The target is the archaeal 60S ribosomal protein L22: MTIEVRELRDKADGETVKDLISFLEKRIDAEVKVAGREITIDEENAPSKAYLRVLIRKFLHQMELKEDFRVISSKENVFTIKERKGAREE

The starting binder is a nanobody, numbered sequentially along its chain: DVQLVESGGGLVQAGGSLRLSCAASGFTVGNFNLYWGRQAPGKGREWVSGIRGIFGTTAYASSVKGRFTISRDNAKNTLYLQMNNLKPEDTALYYCARRRRLRRGKDYWGQGTQVTVSS

The two are predicted to dock like this:
Amino acid sequence: MTIEVRELRDKADGETVKDLISFLEKRIDAEVKVAGREITIDEENAPSKAYLRVLIRKFLHQMELKEDFRVISSKENVFTIKERKGAREE
Amino acid sequence: DVQLVESGGGLVQAGGSLRLSCAASGFTVGNFNLYWGRQAPGKGREWVSGIRGIFGTTAYASSVKGRFTISRDNAKNTLYLQMNNLKPEDTALYYCARRRRLRRGKDYWGQGTQVTVSS
């Protein structure tokens, strides 16, 4: 499973992606790797896609980034952390 | 609203100790990078010590390493700076801050607490 983090890396501070990796490593048994603009979770012992979504959303909430980013299922085994267009697209 | 309120400053003789407190509201201290800075009269702001939210990793400016200890109490939502072996050059307005998470965001600052070290 893959998490695309390009927009998070570009818009948040330089430690936010590392914090996400650490957050996931504490909560899942699978190996978590970084390759460029992606976080890859080894399929051996990987969490369900639904559970991974919950974890990513929990991270965004705890970091006060939920107003600024959303989690999109961009492909079958891929999530994208996507920047929001502000607090409600009014 | 994010608010940071410092306390514990005062006048102390060289070699003495003080413990500064920073009461946070509107956010959980354990989820953010927090730091102490200081500004002496006629000088720019100087970063003193930081604590990284998720891991609690600490860092110190070389001028205070070994003398100052940053810590936090998540139950009280409070950041601390223990200052030992104080020197006259430590005299400054000390403030706590929350590091911005977004590149175009802003740090949040407290009002500061004055520390004056007499020789």

Every structure and outcome here comes from comparing computer predictions of the interface, and none is measured.

Binder residue F27, in the CDR1 loop, only grazes the target's E64. Does F to N at position 27 improve predicted binding? No, the mutant is predicted to bind far worse, so F27 stays. It has no reliable modelled pose, and so light a contact hardly explains the loss. An aromatic ring here often supports the fold of CDR1, which a small polar asparagine may fail to do.

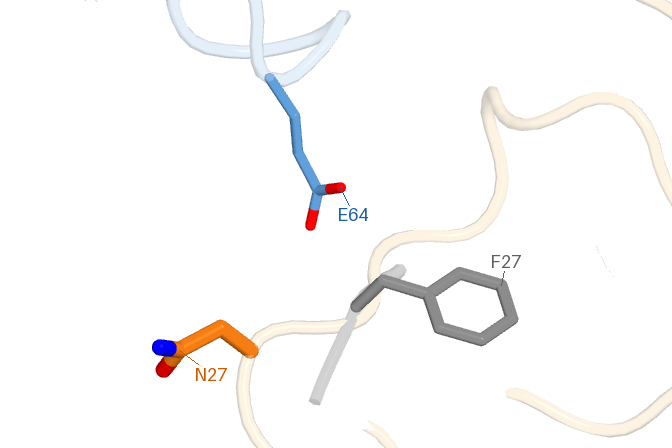
F to N at position 27 near target E64, with the old side chain in gray, the new one in orange and the target in blue. Here and below, any dashes link polar atoms that lie close in one sampled model; only those that persist from model to model count as bonds in the text.

In CDR3, the binder's R103 hydrogen bonds to the backbone of target R9, D10 and A12, and both rests against target K11 and pairs with it backbone to backbone. If I introduce R to N at position 103, does predicted binding go down? No, it holds steady, and the replacement is not kept. Asparagine retains the backbone bonds to D10 and K11, while binder R104 gains a salt bridge to target D68. The backbone pairing, which needs no particular side chain, may matter more than arginine's reach.

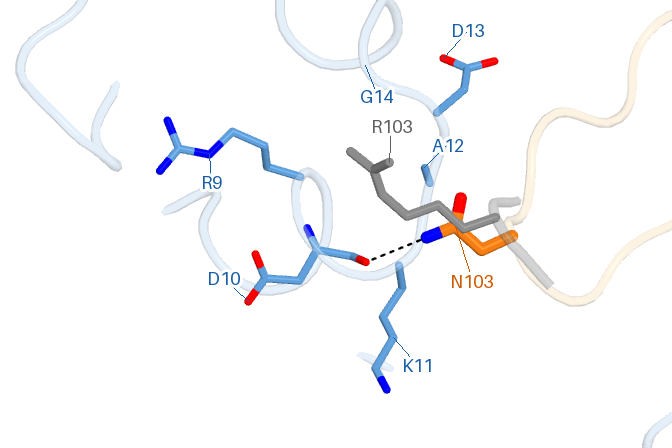
R to N at position 103, beside target residues R9 through G14.

Binder R101 forms a salt bridge with target D19, hydrogen bonds to T16, pairs backbones with D13 and lies against M63 and L65. Does the mutant with R to D at position 101 show higher predicted affinity than the best design so far? No, it is greatly diminished, and R101 stays. No dependable pose emerges, but a likely cause is that a short, negative side chain now faces the target's acidic D13 and D19.

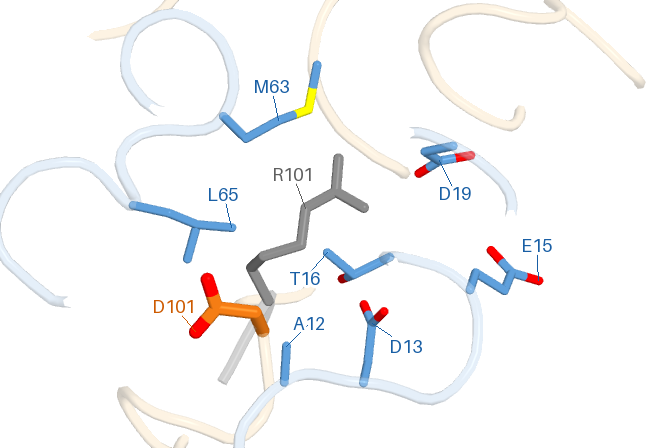
R to D at position 101, laid onto the earlier design's pose, with target residues including D13, T16, D19 and M63.

Would R to Q at position 101, replacing that same bridge to target D19 with a neutral side chain, make a weaker binder in the prediction? Yes, a weaker one, though the drop is smaller than with aspartate. The pose is again uncertain, and arginine is retained. Glutamine avoids charge repulsion but cannot form a salt bridge, which suggests that the positive charge, and perhaps arginine's length, is useful here.

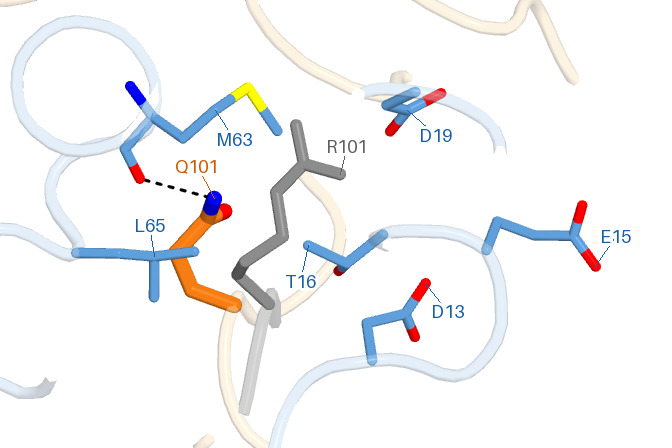
R to Q at position 101, with target D13, E15, T16, D19, M63 and L65.

Back at binder R103, which holds the target backbone from R9 to A12, does R to Q at position 103 improve predicted binding? No, it stays about the same, and the starting design remains the best so far. Glutamine bonds to the backbone of target D10 and A12 and keeps the pairing with K11, although binder R101 loses its backbone bond to target D13. As with asparagine, a neutral hydrogen bond donor seems to be enough.

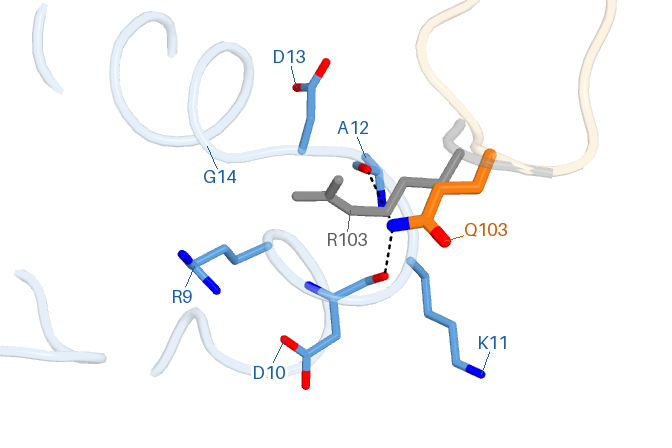
R to Q at position 103, beside target residues R9 through G14.

In CDR2, binder R52 leans on target E15 and forms a salt bridge with it. If I introduce R to Y at position 52, does predicted binding go down? No, it goes up, and this becomes the best design so far. Tyrosine still sits against E15, without the salt bridge. Binder N33 now also packs against E15 and hydrogen bonds to target D13, and binder R101 settles against D13, while binder R103 loses its bond to target R9. The ring may let the neighboring loops fit more closely, outweighing the lost charge pair.

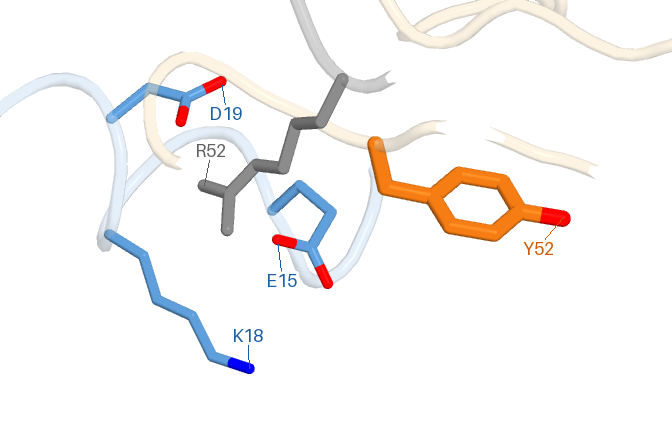
R to Y at position 52, with target E15, K18 and D19.

Binder T28, in CDR1, makes no lasting contact with the target. Does T to S at position 28 enhance predicted affinity over the best design so far? No, it is comparable, and T28 stays. Serine makes no lasting contact either, so the missing methyl group probably matters little to the interface.

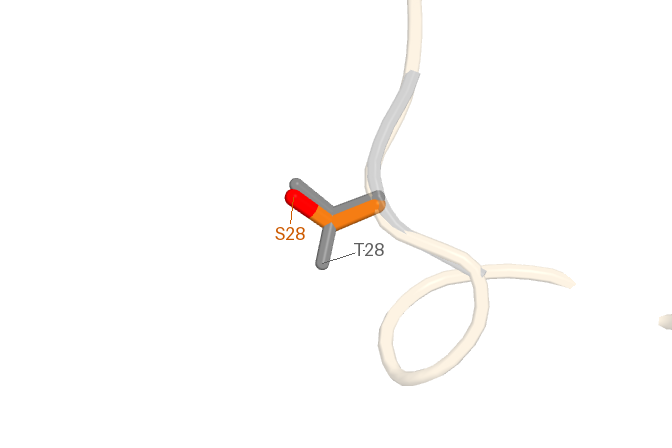
T to S at position 28, with no target residue close enough to draw.

Binder R101 now forms salt bridges with target D13 and D19, and binder R104 forms one with target D68. Would R to P at position 101, together with R to S at position 104, weaken predicted binding? Yes, severely, and neither is kept. The mutant cannot be placed on the target with confidence. Both replacements take positive charge away from an acidic surface, and proline also constrains the backbone, but this pair cannot show how the blame divides.

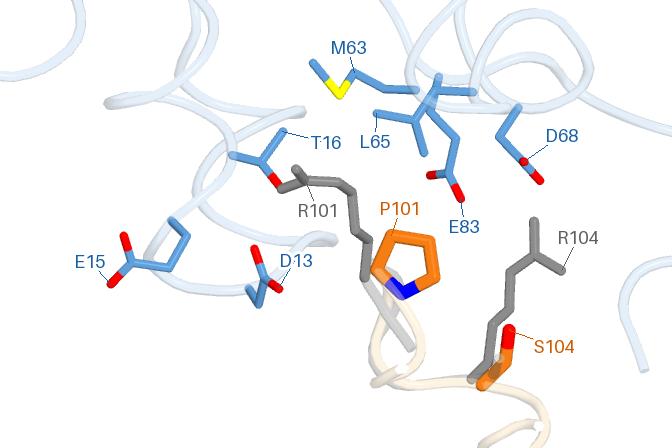
R to P at position 101 and R to S at position 104, laid onto the earlier design's pose, with target residues including D13, T16, D68 and E83.

In the best design so far, binder F55 in CDR2 has no persistent target contact, and binder R100 in CDR3 only brushes target D13. Do F to G at position 55 and R to N at position 100 improve predicted binding? Yes, it goes up, and both are carried forward. G55 lightly touches target D19, and N100 still brushes D13. Binder R101 trades its packing on target D13 for L65, binder R103 regains its bond to target R9 and rests on A12, and binder L102 leaves A12. Shedding bulky, little-used side chains may let the loops settle, though neither replacement can be credited alone.

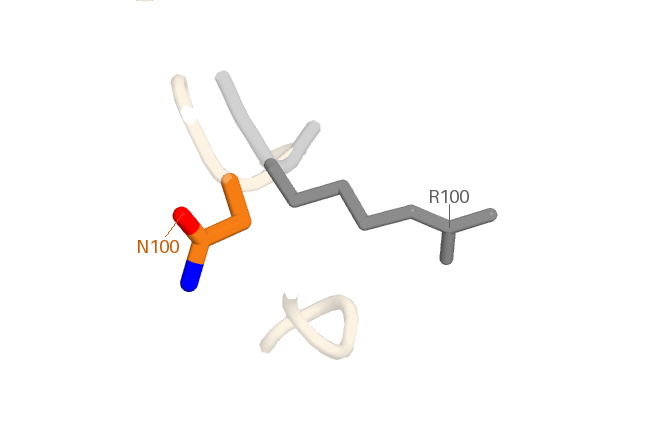
R to N at position 100, with no target residue near enough to be shown.

Binder R101 now bonds with target D13, T16 and D19 and lies across M63 and L65. If I introduce R to P at position 101 by itself, does predicted binding go down? Yes, it drops sharply, so R101 stays. There is no trustworthy pose to inspect. Like aspartate and glutamine, proline lacks arginine's positive charge and reach, and it also has no backbone NH to donate, all of which probably count against it.

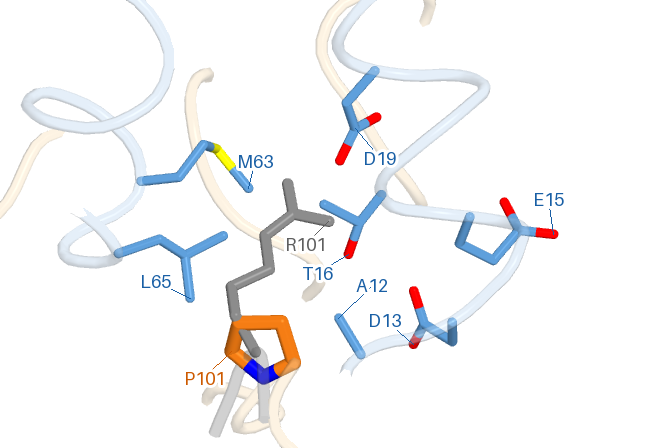
R to P at position 101, with target residues including D13, T16, D19, M63 and L65.

In CDR1, binder N33 hydrogen bonds to target D13 and presses against E15. Does the mutant with N to S at position 33 show enhanced predicted affinity? Yes, and it becomes the best design so far. Serine only skims D13 and E15, so the contacts do not explain the gain. One possibility is that a smaller residue leaves these acidic side chains more room.

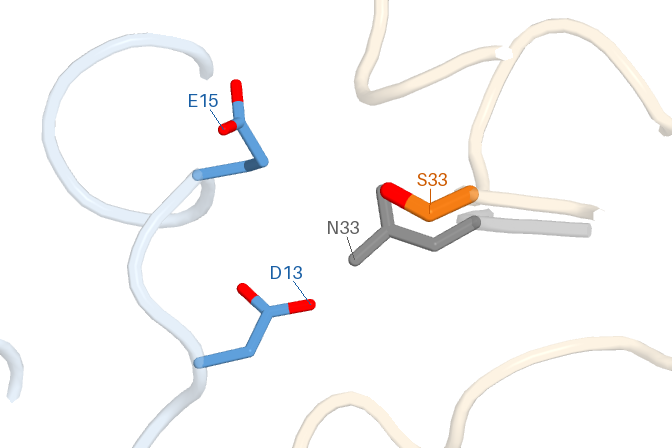
N to S at position 33, with target D13 and E15.

Nearby, binder N31 rests on target M63. Might N to Y at position 31 make a weaker binder in the prediction? Yes, it does, and N31 is retained. Tyrosine lies against target Q62 as well as M63, but binder L102 loses its contact with target F69. The larger ring may shift the binder enough to trade hydrophobic packing in CDR3 for a less useful contact in CDR1.

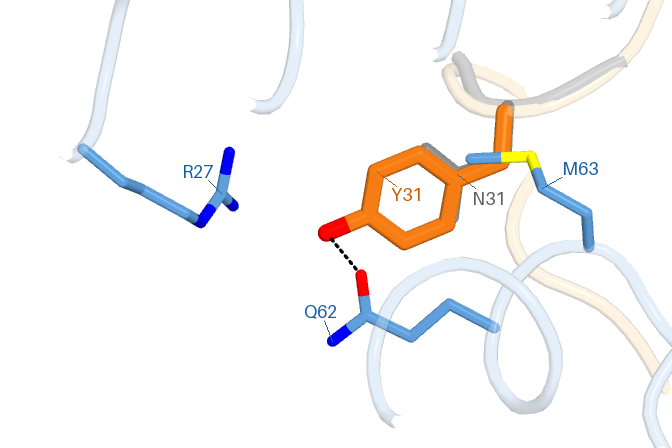
N to Y at position 31, with target R27, Q62 and M63.

With S33 in place, binder R101 keeps its network around target D13, T16 and D19, while binder R104 merely grazes target E89 and E90. Do R to P at position 101 and R to S at position 104 improve predicted binding in this setting? No, it is far worse, and both are set aside. Proline touches only target L65, and serine has no stable partner. Binder N31 picks up contacts with target Q62, and binder R99 forms a salt bridge to target D13, apparently without compensating. Since proline alone causes a large drop in a similar design, it is probably sufficient to explain this one.

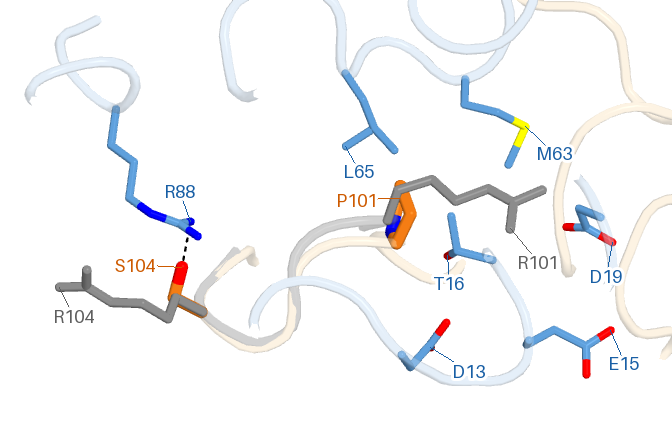
R to P at position 101 and R to S at position 104, with target residues including D13, D19, L65 and R88.

Binder I54, in CDR2, sits against target D19 and hydrogen bonds to it through its own backbone, while binder R101 forms a salt bridge with the same aspartate. If I introduce I to D at position 54 and R to I at position 101, does predicted binding go down? Yes, it falls steeply, and neither is kept. No reliable pose is found. The first replacement would put a negative charge beside D19 and the second removes its positive partner, so either or both could be responsible.

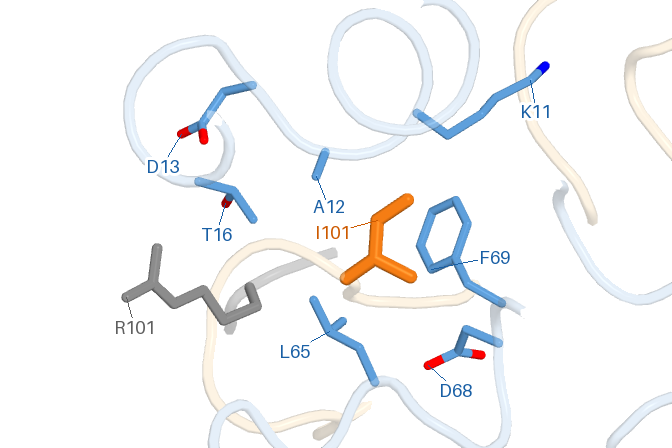
R to I at position 101, with target residues including D13, T16, L65, D68 and F69.

Does I to L at position 54, changing only the binder side chain that rests on target D19, enhance predicted affinity over the best design so far? No, it is comparable, and I54 stays. Leucine preserves the backbone bond and the packing against D19, and also reaches target M63. The position appears to accept either shape of hydrophobic side chain, with no clear benefit from the added contact.

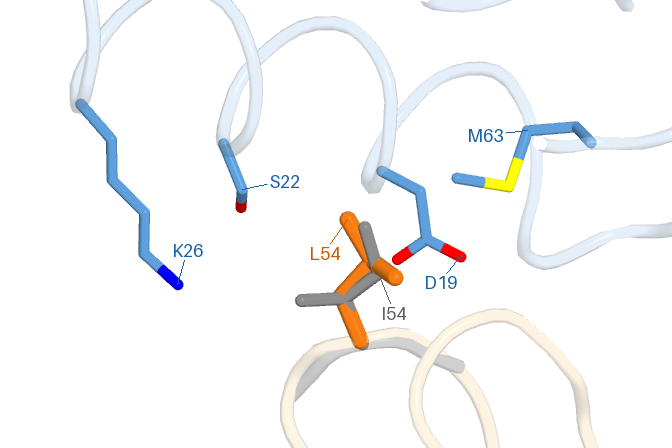
I to L at position 54, with target D19, S22, K26 and M63.

Binder G105, in CDR3, has no regular contact with the target. Would G to P at position 105 make the binder weaker in the prediction? Yes, much weaker, so glycine is retained. Proline does not engage the target either, and binder R103 loses its bond to the backbone of target R9. That loss explains little, since other mutants lose the same bond without harm. More likely, the loop needs a backbone shape or flexibility that glycine allows and proline forbids.

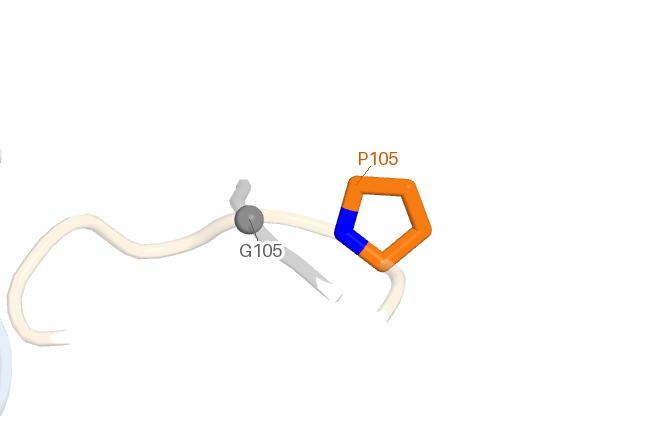
G to P at position 105, with the old binder laid onto the new pose and no target residue close enough to draw.

Binder G53, in CDR2, makes only glancing contact with target E15 and D19. Does G to R at position 53 improve predicted binding? No, it is far worse, and G53 stays. Arginine packs against E15 and D19 and forms salt bridges with them, but binder I54 loses its backbone bond to D19. Fitting a long side chain here may distort CDR2, at a cost that even well-matched charges cannot repay.

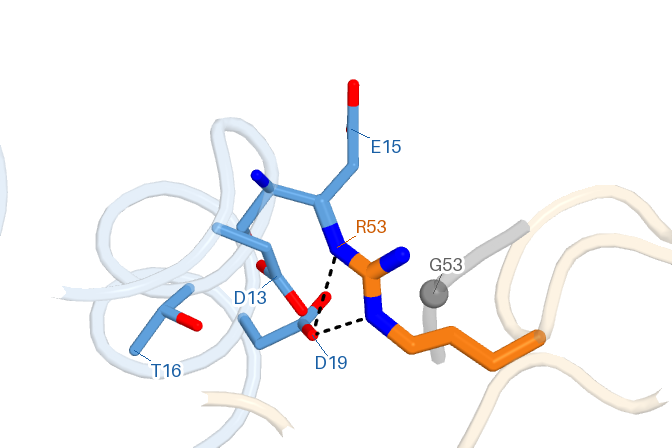
G to R at position 53, with target D13, E15, T16 and D19.

The best design overall carries N to S at position 33, R to Y at position 52, F to G at position 55 and R to N at position 100. It is predicted to bind far better than the start, and its interface is modelled with confidence. Its sequence is: DVQLVESGGGLVQAGGSLRLSCAASGFTVGNFSLYWGRQAPGKGREWVSGIYGIGGTTAYASSVKGRFTISRDNAKNTLYLQMNNLKPEDTALYYCARRNRLRRGKDYWGQGTQVTVSS

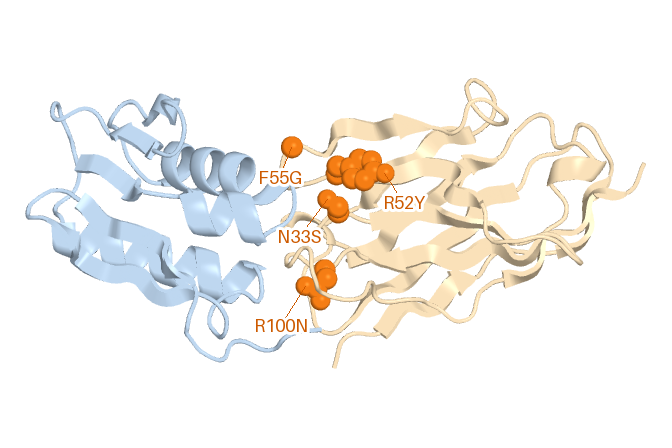
The whole final complex, with the target in pale blue, the binder in pale orange and the side chains that differ from the start as orange spheres.

For this target, the predictions favor a binder built around arginine at position 101, whose charge meets target D13 and D19, which hydrogen bonds to T16, and whose long side chain lies against M63 and L65. Beside it, binder L102 packs against target L65, D68 and F69. Position 103 holds the target backbone around K11, and arginine, glutamine and asparagine all serve about equally. Binder R98 pairs with target E64 and binder F32 covers target M63 and E64, although these two and L102 are never varied.

Around that core, the predictions favor tyrosine over arginine at binder position 52 against target E15, isoleucine or leucine at 54 against target D19, a small serine at 33, and glycine at 55 together with asparagine at 100. They disfavor replacing the binder's R101, especially with an acid or proline, and they disfavor a bulky ring at 31. They also argue for keeping binder F27, G53 and G105, which hardly touch the target but may shape the loops. Although the site is acidic, positive charge is favored only where it fits, and a new salt bridge is no guarantee of better predicted binding.